Student: What is the target, and where does the antibody sit on it?

Tutor: It is a bacterial thioesterase domain-containing protein, possibly just one domain of it. The site lies mostly on β-strands, with basic side chains among hydrophobic and aromatic ones.

Student: The target sequence is MERKQIARGHYLFAQANSLAVALIDAPVVLTGSARVRYKRPVQLGERVIAKAVVKVQKGNTYLISVYSYVEQDLVFKGQFIVTVPK

The starting antibody Fv is VH: QVHLVQSGAEVKEPGSSVTVSCKASGGNFRNDVISWVRQAPGQGLEWMGGIIIIMDTATSAQRFQGRVTFTADESTTTVYMDLSSLRSDDTAVYYCARIELGPIGPDVSLLQPQLESWGQGTLVTVSS VL: EIVMTQSPATLSLSSGERATLSCRASRSIIENLAWYQQKPGQAPRLLIYDADELATGFSARFAGSGSGTEFTLTISSLQSEDSAIYYCQQDDDIPHLTFGQGTKVEIK

Modelled complex:
């Protein structure tokens, strides 16, 4: 049985979390908490584009929203609290 | 289920201040975003502002800026709304409402329902 | 600020009829829309989240749909206990929230 027809949710999360961390220009960035929604399964061969926005910053802590799309379909959304250790 | 308990009804004079407390139980308080919403008699819901507890960051609606303050006390898992310079059109039921941000886990593929709960409401009456 | 506009203001229907409530956002909020039910003397109750997800404790007679700027709440067969005010609310701009002005649903 072929199991590669769909991308798993942890894959979408990992992509989104990596983008949220990369958005912050610092050598070390830690993700502390998140709220996520998986909108639909992603099929093998579908290209996922993630977009991230800093919603709130206080000192070294950021609230970041990430939205992931296959073409114009929203497939994942997440809100991440990330921190730059001092 | 998460639960929010608010302080009791208050009758205030114009020009005075009021503090409404909102004690949270269940979940993880640091991961909460507490919003404050009021409803004047016969009127709709009006967002006043809120606090992202882990960030110690409060935001208020522009019409309340300068006279509303939101604070949190982690030791008692309680959030406070302080509204000053009260006037008769501040007469309303004041609600706190909770959104919980989940922790990062090793398997985050699970679809989580949105956590939401409302306090019972606090009537603040500002005499004319 | 994202303005949420609901229509109609009041929807007066007979039991068993289909109710359709509309909510429009002043800009795209993707699917970041909730619907709340409020009965007299009670706090609002979450009914729909993420535009189309039914909250625990509500009948499948309630359905949400829409994305972007246009959203709909449908009650497929109106029951007497559905008489309430329904509010839409955006959470695209967290921590900033905005409510619509409400639609009152009445049973004739």
């Amino acid at each position: 049985m072929e199991r590669k027809q769909i991308a798993r949710g942890h894959y979408l999360f990992a992509q989104a979390n990596s983008l949220a961390v990369a958005l912050i220009d610092a050598p070390v960035v830690l993700t502390g908490s998140a709220r996520v929604r998986y909108k639909r399964p992603v099929q093998l061969g579908e290209r996922v584009i993630a977009k991230a926005v800093v919603k709130v910053q206080k000192g070294n802590t950021y609230l970041i929203s990430v939205y992931s799309y296959v073409e114009q379909d929203l497939v994942f959304k997440g809100q991440f609290i990330v921190t730059v250790p001092k | 289920q998460v639960h929010l308990v608010q302080s009791g009804a208050e009758v205030k004079e114009p020009g005075s201040s009021v503090t409404v407390s909102c004690k949270a139980s269940g979940g993880n308080f640091r991961n909460d975003v507490i919003s404050w919403v009021r409803q004047a008699p016969g009127q709709g819901l009006e967002w006043m502002g809120g606090i992202i507890i882990i960030m110690d960051t409060a935001t208020s609606a522009q019409r309340f800026q300068g006279r509303v303050t939101f604070t949190a006390d982690e030791s008692t898992t309680t959030v406070y709304m302080d509204l000053s310079s009260l006037r008769s059109d501040d007469t309303a039921v004041y609600y706190c409402a909770r959104i919980e941000l989940g922790p990062i886990g090793p398997d985050v593929s699970l679809l989580q329902p949105q956590l939401e709960s409302w306090g019972q409401g606090t009537l603040v009456t500002v005499s004319s | 600020e994202i303005v949420m506009t609901q229509s109609p203001a009041t929807l007066s229907l007979s039991s068993g009829e289909r109710a359709t409530l509309s909510c429009r956002a002043s800009r795209s909020i993707i699917e970041n829309l909730a619907w709340y039910q409020q009965k007299p003397g009670q706090a609002p109750r979450l009914l729909i989240y993420d535009a189309d997800e039914l909250a625990t404790g509500f009948s499948a007679r309630f359905a949400g749909s829409g994305s972007g700027t246009e959203f709909t709440l449908t009650i497929s067969s109106l029951q007497s206990e559905d008489s309430a005010i329904y509010y839409c609310q955006q959470d695209d701009d967290i921590p900033h929230l905005t409510f619509g002005q409400g639609t009152k649903v009445e049973i004739k």

Tutor: H: and L: mark the heavy and light chains, and unprefixed residues belong to the target. Numbering is sequential along each chain. All structures and binding effects here are computed, and none has been tested experimentally. Each variant is compared with the parent, the best design so far.

Student: What does L:p.Tyr49Phe do?

Tutor: It is predicted to leave binding about the same. This framework residue rests against Arg37 with either ring, so the hydroxyl seems dispensable. The parent keeps tyrosine.

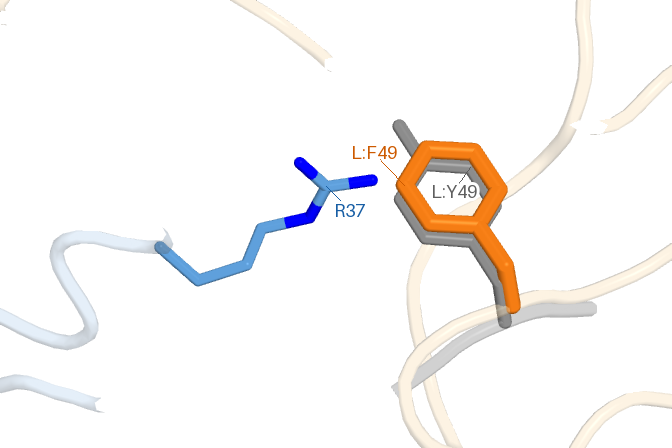
L:p.Tyr49Phe beside Arg37, with the old side chain gray, the new one orange and target residues blue. Dashes in these pictures mark polar contacts in a single prediction; some don't hold up in repeat predictions, and the text doesn't count them.

Student: And L:p.Asn32Arg, in CDR-L1?

Tutor: That is predicted to weaken binding, so it is dropped. L:Asn32 hydrogen-bonds to Lys77, whereas the arginine cannot be placed reliably. A long, positive side chain beside a lysine is plausibly unwelcome, though the uncertain structure cannot confirm that.

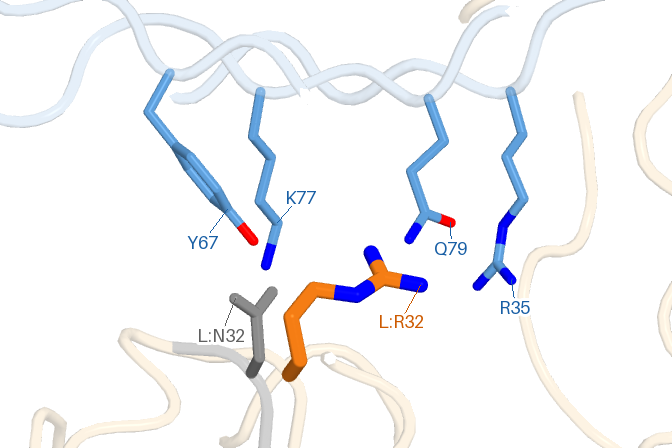
L:p.Asn32Arg with Arg35, Tyr67, Lys77 and Gln79.

Student: What about L:p.Asp93Glu, in CDR-L3?

Tutor: Predicted binding hardly moves. Neither acid holds a steady contact with the target. Elsewhere H:Met55 gains contact with Leu63, to no evident benefit, and the parent stands.

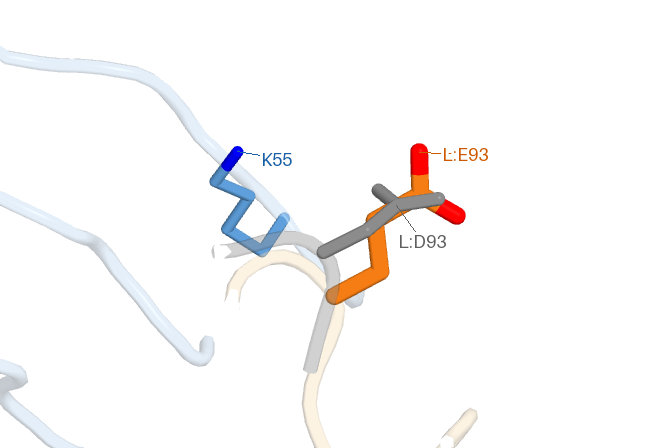
L:p.Asp93Glu with Lys55.

Student: How does H:p.Leu110Phe fare in CDR-H3?

Tutor: No real change is predicted. The leucine only grazes Tyr38, and the phenylalanine finds no lasting partner. Neighboring H:Leu111 now meets Val36, but the substitution is not kept.

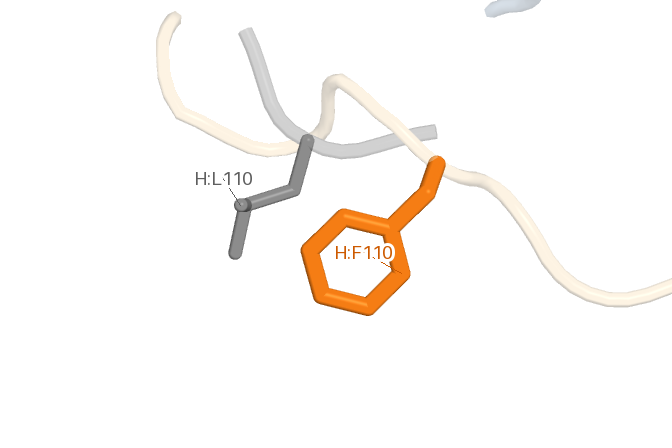
H:p.Leu110Phe, with no target residue close enough to draw.

Student: And next door, H:p.Leu111Phe?

Tutor: The variant is predicted to bind much like the parent, which stays. The leucine brushes Arg37 and Tyr38, while the ring settles against Val36. That hydrophobic contact apparently adds little.

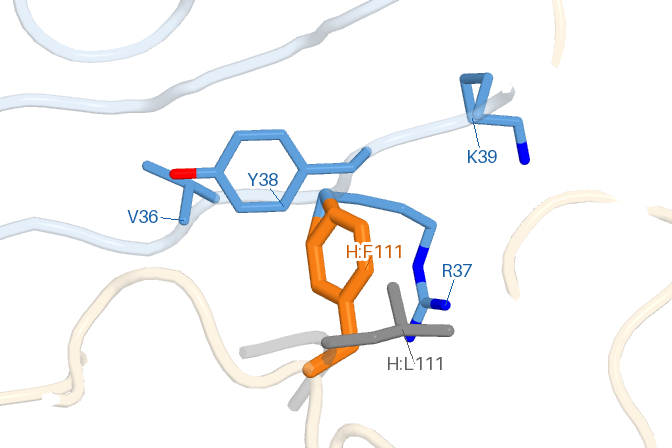
H:p.Leu111Phe with Val36, Arg37, Tyr38 and Lys39.

Student: What happens with L:p.Asp91Glu + L:p.Asp93Ser, both in CDR-L3?

Tutor: Together they make no appreciable difference to predicted binding. L:Asp91 lies at the fringe of Arg35 and Gln79, and glutamate makes no stable contact there. Position 93 stays disengaged as serine. Little is gained or lost, and neither is carried forward.

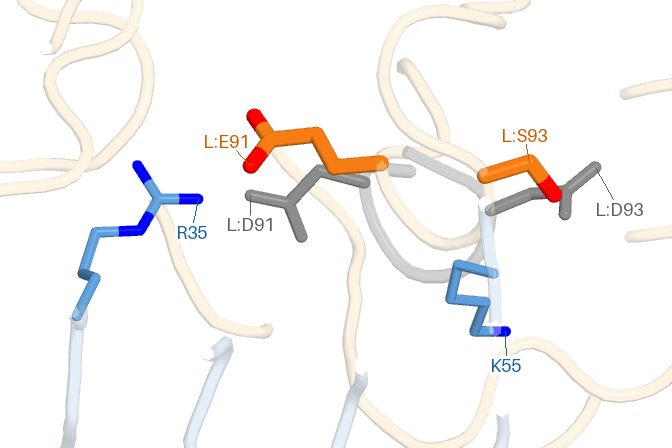
L:p.Asp91Glu + L:p.Asp93Ser with Arg35 and Lys55.

Student: What about H:p.Ile104Thr, in CDR-H3?

Tutor: Binding is predicted to hold steady. Isoleucine lies against Phe13, Thr31, Ser33 and Ala34. The smaller, more polar threonine gives up Phe13 and Ala34 but adds Gly32. This patch seems to accept either branched side chain, and isoleucine remains.

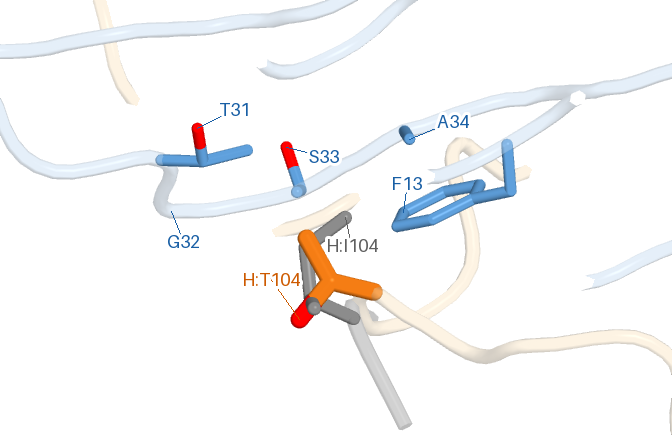
H:p.Ile104Thr with Phe13, Thr31, Gly32, Ser33 and Ala34.

Student: And L:p.Ile30Tyr, in CDR-L1?

Tutor: This substitution is predicted to weaken binding and is discarded. Isoleucine sits against Tyr67, but the tyrosine's position is uncertain. The ring may be too bulky here, although that is only an inference.

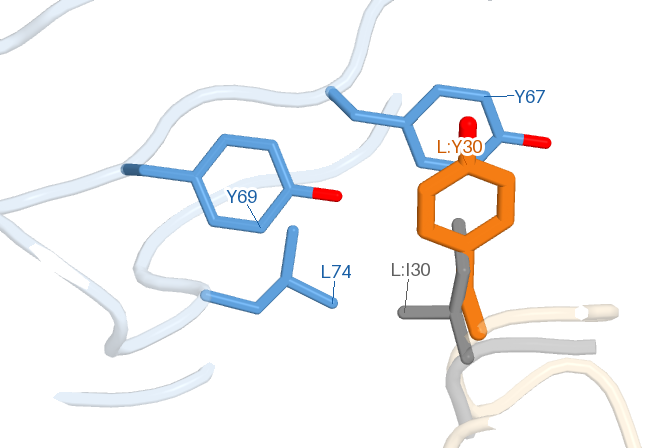
L:p.Ile30Tyr with Tyr67, Tyr69 and Leu74.

Student: What does H:p.Gly102Met + L:p.Asp92Met do across the two CDR3 loops?

Tutor: The predicted effect is neutral, so the parent is unchanged. H:Gly102 just skims Ser33 and Ala34, while H:Met102 forms a backbone-to-backbone hydrogen bond with Ala34. L:Met92 loses the aspartate's backbone hydrogen bond to Lys55 and only brushes Lys55, Tyr67 and Gln79.

Elsewhere, H:Ile99 meets Arg35, H:Gln112 hydrogen-bonds to the Tyr38 backbone, and L:Asp93 pairs with Lys55. Gains and losses may cancel, but the two substitutions cannot be judged separately.

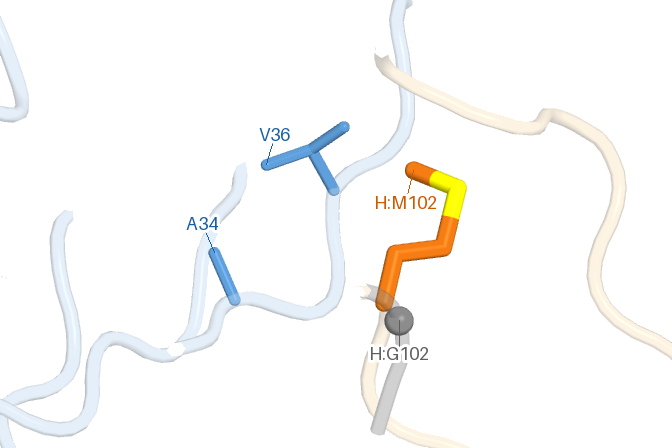
H:p.Gly102Met + L:p.Asp92Met with Ala34 and Val36.

Student: How about H:p.Ile52Leu, in CDR-H2?

Tutor: It leaves predicted binding essentially level. Isoleucine lightly touches Val56 and Leu63, and leucine leans more fully on Leu63. Either aliphatic shape appears to serve, so isoleucine stays.

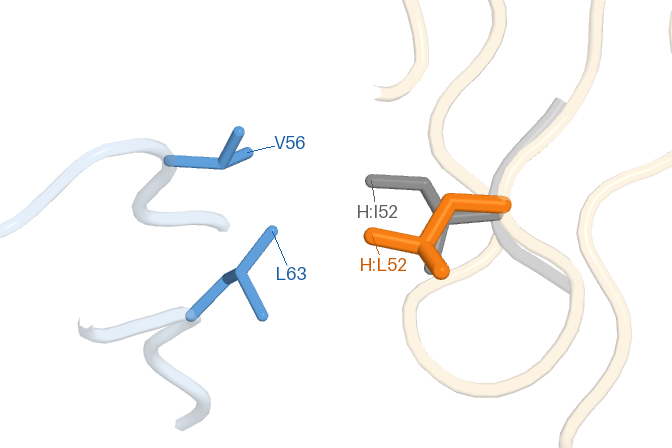
H:p.Ile52Leu with Val56 and Leu63.

Student: And H:p.Leu101Phe, in CDR-H3?

Tutor: This is predicted to strengthen binding, and the variant becomes the parent. Leucine contacts Arg35 and Ile81. Phenylalanine keeps both and also reaches Ala34, Leu63 and Gln79, so its broad ring probably covers this stretch of sheet more completely. Around it, H:Thr57 meets Lys58, H:Ile99 meets Arg35, and L:Glu53 forms a salt bridge with Arg37.

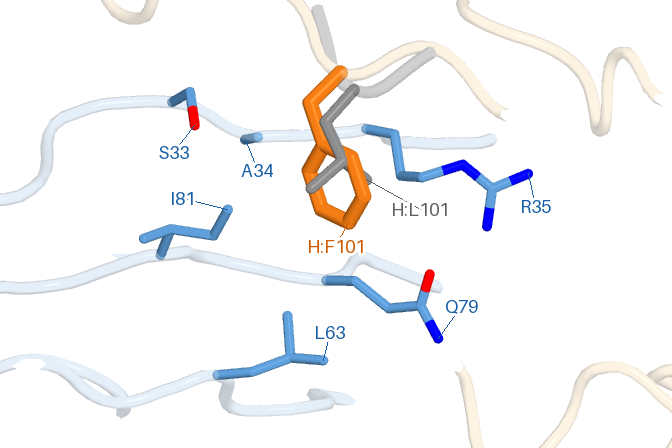
H:p.Leu101Phe with Ser33, Ala34, Arg35, Leu63, Gln79 and Ile81.

Student: What about L:p.Asp92Glu + L:p.Ile94Val, in CDR-L3?

Tutor: The pair is predicted to strengthen binding, and both pass into the parent. In the previous parent, L:Asp92 makes a salt bridge and a backbone hydrogen bond with Lys55, plus a hydrogen bond to Tyr67. Glutamate retains just the salt bridge. L:Ile94 presses on Leu63, whereas the shorter valine only skims Lys55, Leu63 and Gln79.

Those local losses don't explain the gain, but shifts elsewhere might. L:Glu31 now lies against Lys77 and pairs with its charge, and L:Asp50 pairs with Lys39, although the contacts of H:Leu110 with Tyr38 and L:Glu53 with Arg37 disappear. Neither substitution can be credited alone.

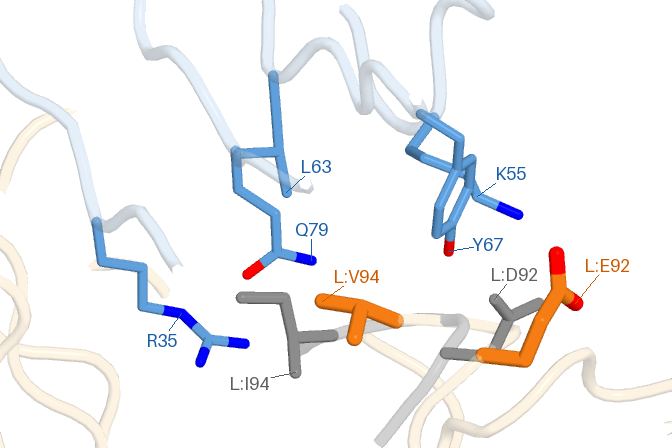
L:p.Asp92Glu + L:p.Ile94Val with Arg35, Lys55, Leu63, Tyr67 and Gln79.

Student: What does H:p.Thr57Ala do in CDR-H2?

Tutor: It is predicted to strengthen binding further, giving a new parent. Threonine is by now only loosely in touch with Val56 and Lys58, while alanine fits against Lys58. A smaller side chain may let the loop approach the lysine more closely.

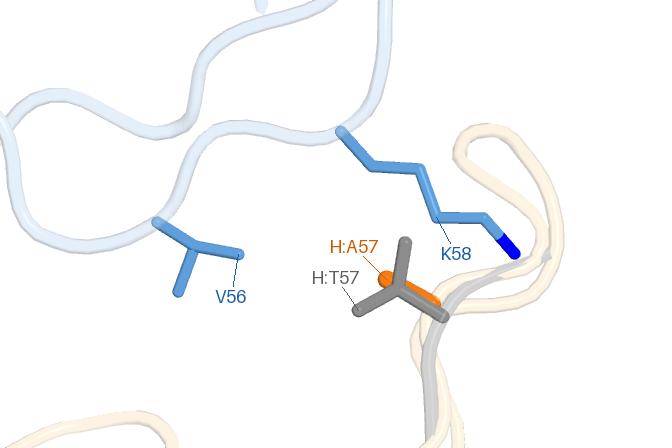
H:p.Thr57Ala with Val56 and Lys58.

Student: And H:p.Gly102Ile, in CDR-H3?

Tutor: Here the change is predicted to weaken binding, so glycine stays. In this parent glycine already makes the backbone hydrogen bond with Ala34, and isoleucine merely preserves it. H:Ile104 gains a backbone bond to Gly32 but loses Ser33, H:Ser109 reaches His10 and Phe13, and L:Glu31 loses its hold on Lys77.

Methionine was tolerated here alongside another substitution, so size alone may not be the issue. Isoleucine's branching next to the backbone could shift the loop unfavorably.

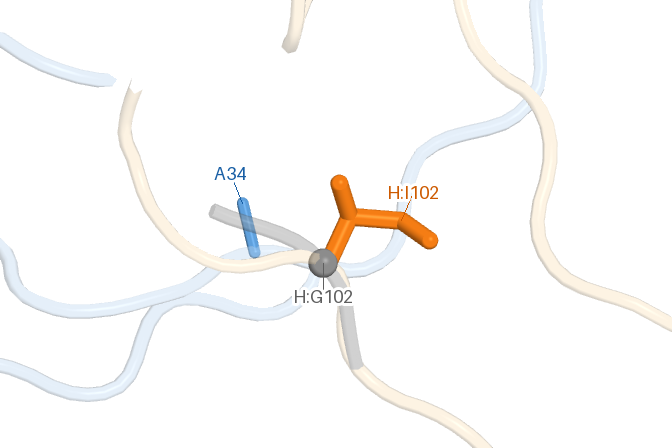
H:p.Gly102Ile with Ala34.

Student: What about L:p.Ile30Phe, in CDR-L1?

Tutor: It is predicted to weaken binding sharply and is not kept. The ring retains isoleucine's contact with Tyr67 and adds Tyr69, and L:Asp93 pairs with Lys55. However, L:Glu31 parts from Lys77, and L:Asp50 from Lys39. Since tyrosine also fared poorly, an aromatic ring here may push the light chain away from its charged partners.

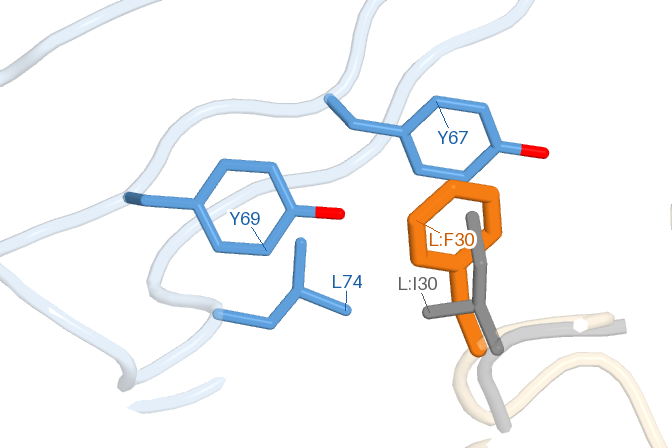
L:p.Ile30Phe with Tyr67, Tyr69 and Leu74.

Student: Which design is best overall?

Tutor: The one carrying H:p.Thr57Ala + H:p.Leu101Phe + L:p.Asp92Glu + L:p.Ile94Val. It is predicted to bind far more strongly than the starting design, with a confidently modeled interface.

Its sequence is VH: QVHLVQSGAEVKEPGSSVTVSCKASGGNFRNDVISWVRQAPGQGLEWMGGIIIIMDAATSAQRFQGRVTFTADESTTTVYMDLSSLRSDDTAVYYCARIEFGPIGPDVSLLQPQLESWGQGTLVTVSS VL: EIVMTQSPATLSLSSGERATLSCRASRSIIENLAWYQQKPGQAPRLLIYDADELATGFSARFAGSGSGTEFTLTISSLQSEDSAIYYCQQDEDVPHLTFGQGTKVEIK

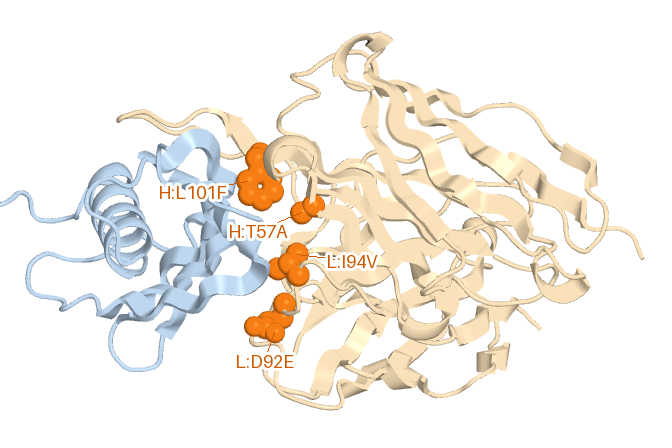
The whole final complex, with the target pale blue, the binder pale orange and side chains that differ from the start as orange spheres.

Student: So what does this target want from a binder?

Tutor: The predictions favor a heavy chain that covers the sheet with nonpolar side chains. An aromatic ring at H:101 spans Ser33 to Arg35, Leu63, Gln79 and Ile81. H:Met55 covers the patch around Val56 and Leu63, while H:Ile104 and H:Val108 meet Phe13. Small residues suit H:57, against Lys58, and H:102, where the backbone bonds to Ala34.

They also favor acids facing the basic residues: L:Glu31 and L:Asp50 at Lys39 and Lys77, L:Asp50 also at Arg37, L:Glu92 at Lys55, and H:Asp56 at Lys58. L:Glu92 is supported as a pair with L:Val94. Beside Tyr67, they prefer compact isoleucine at L:30 and neutral, hydrogen-bonding asparagine at L:32.

They argue against aromatic rings at L:30, arginine at L:32 and isoleucine at H:102. Extra contacts elsewhere do not appear to make up for losing the light chain's salt bridges.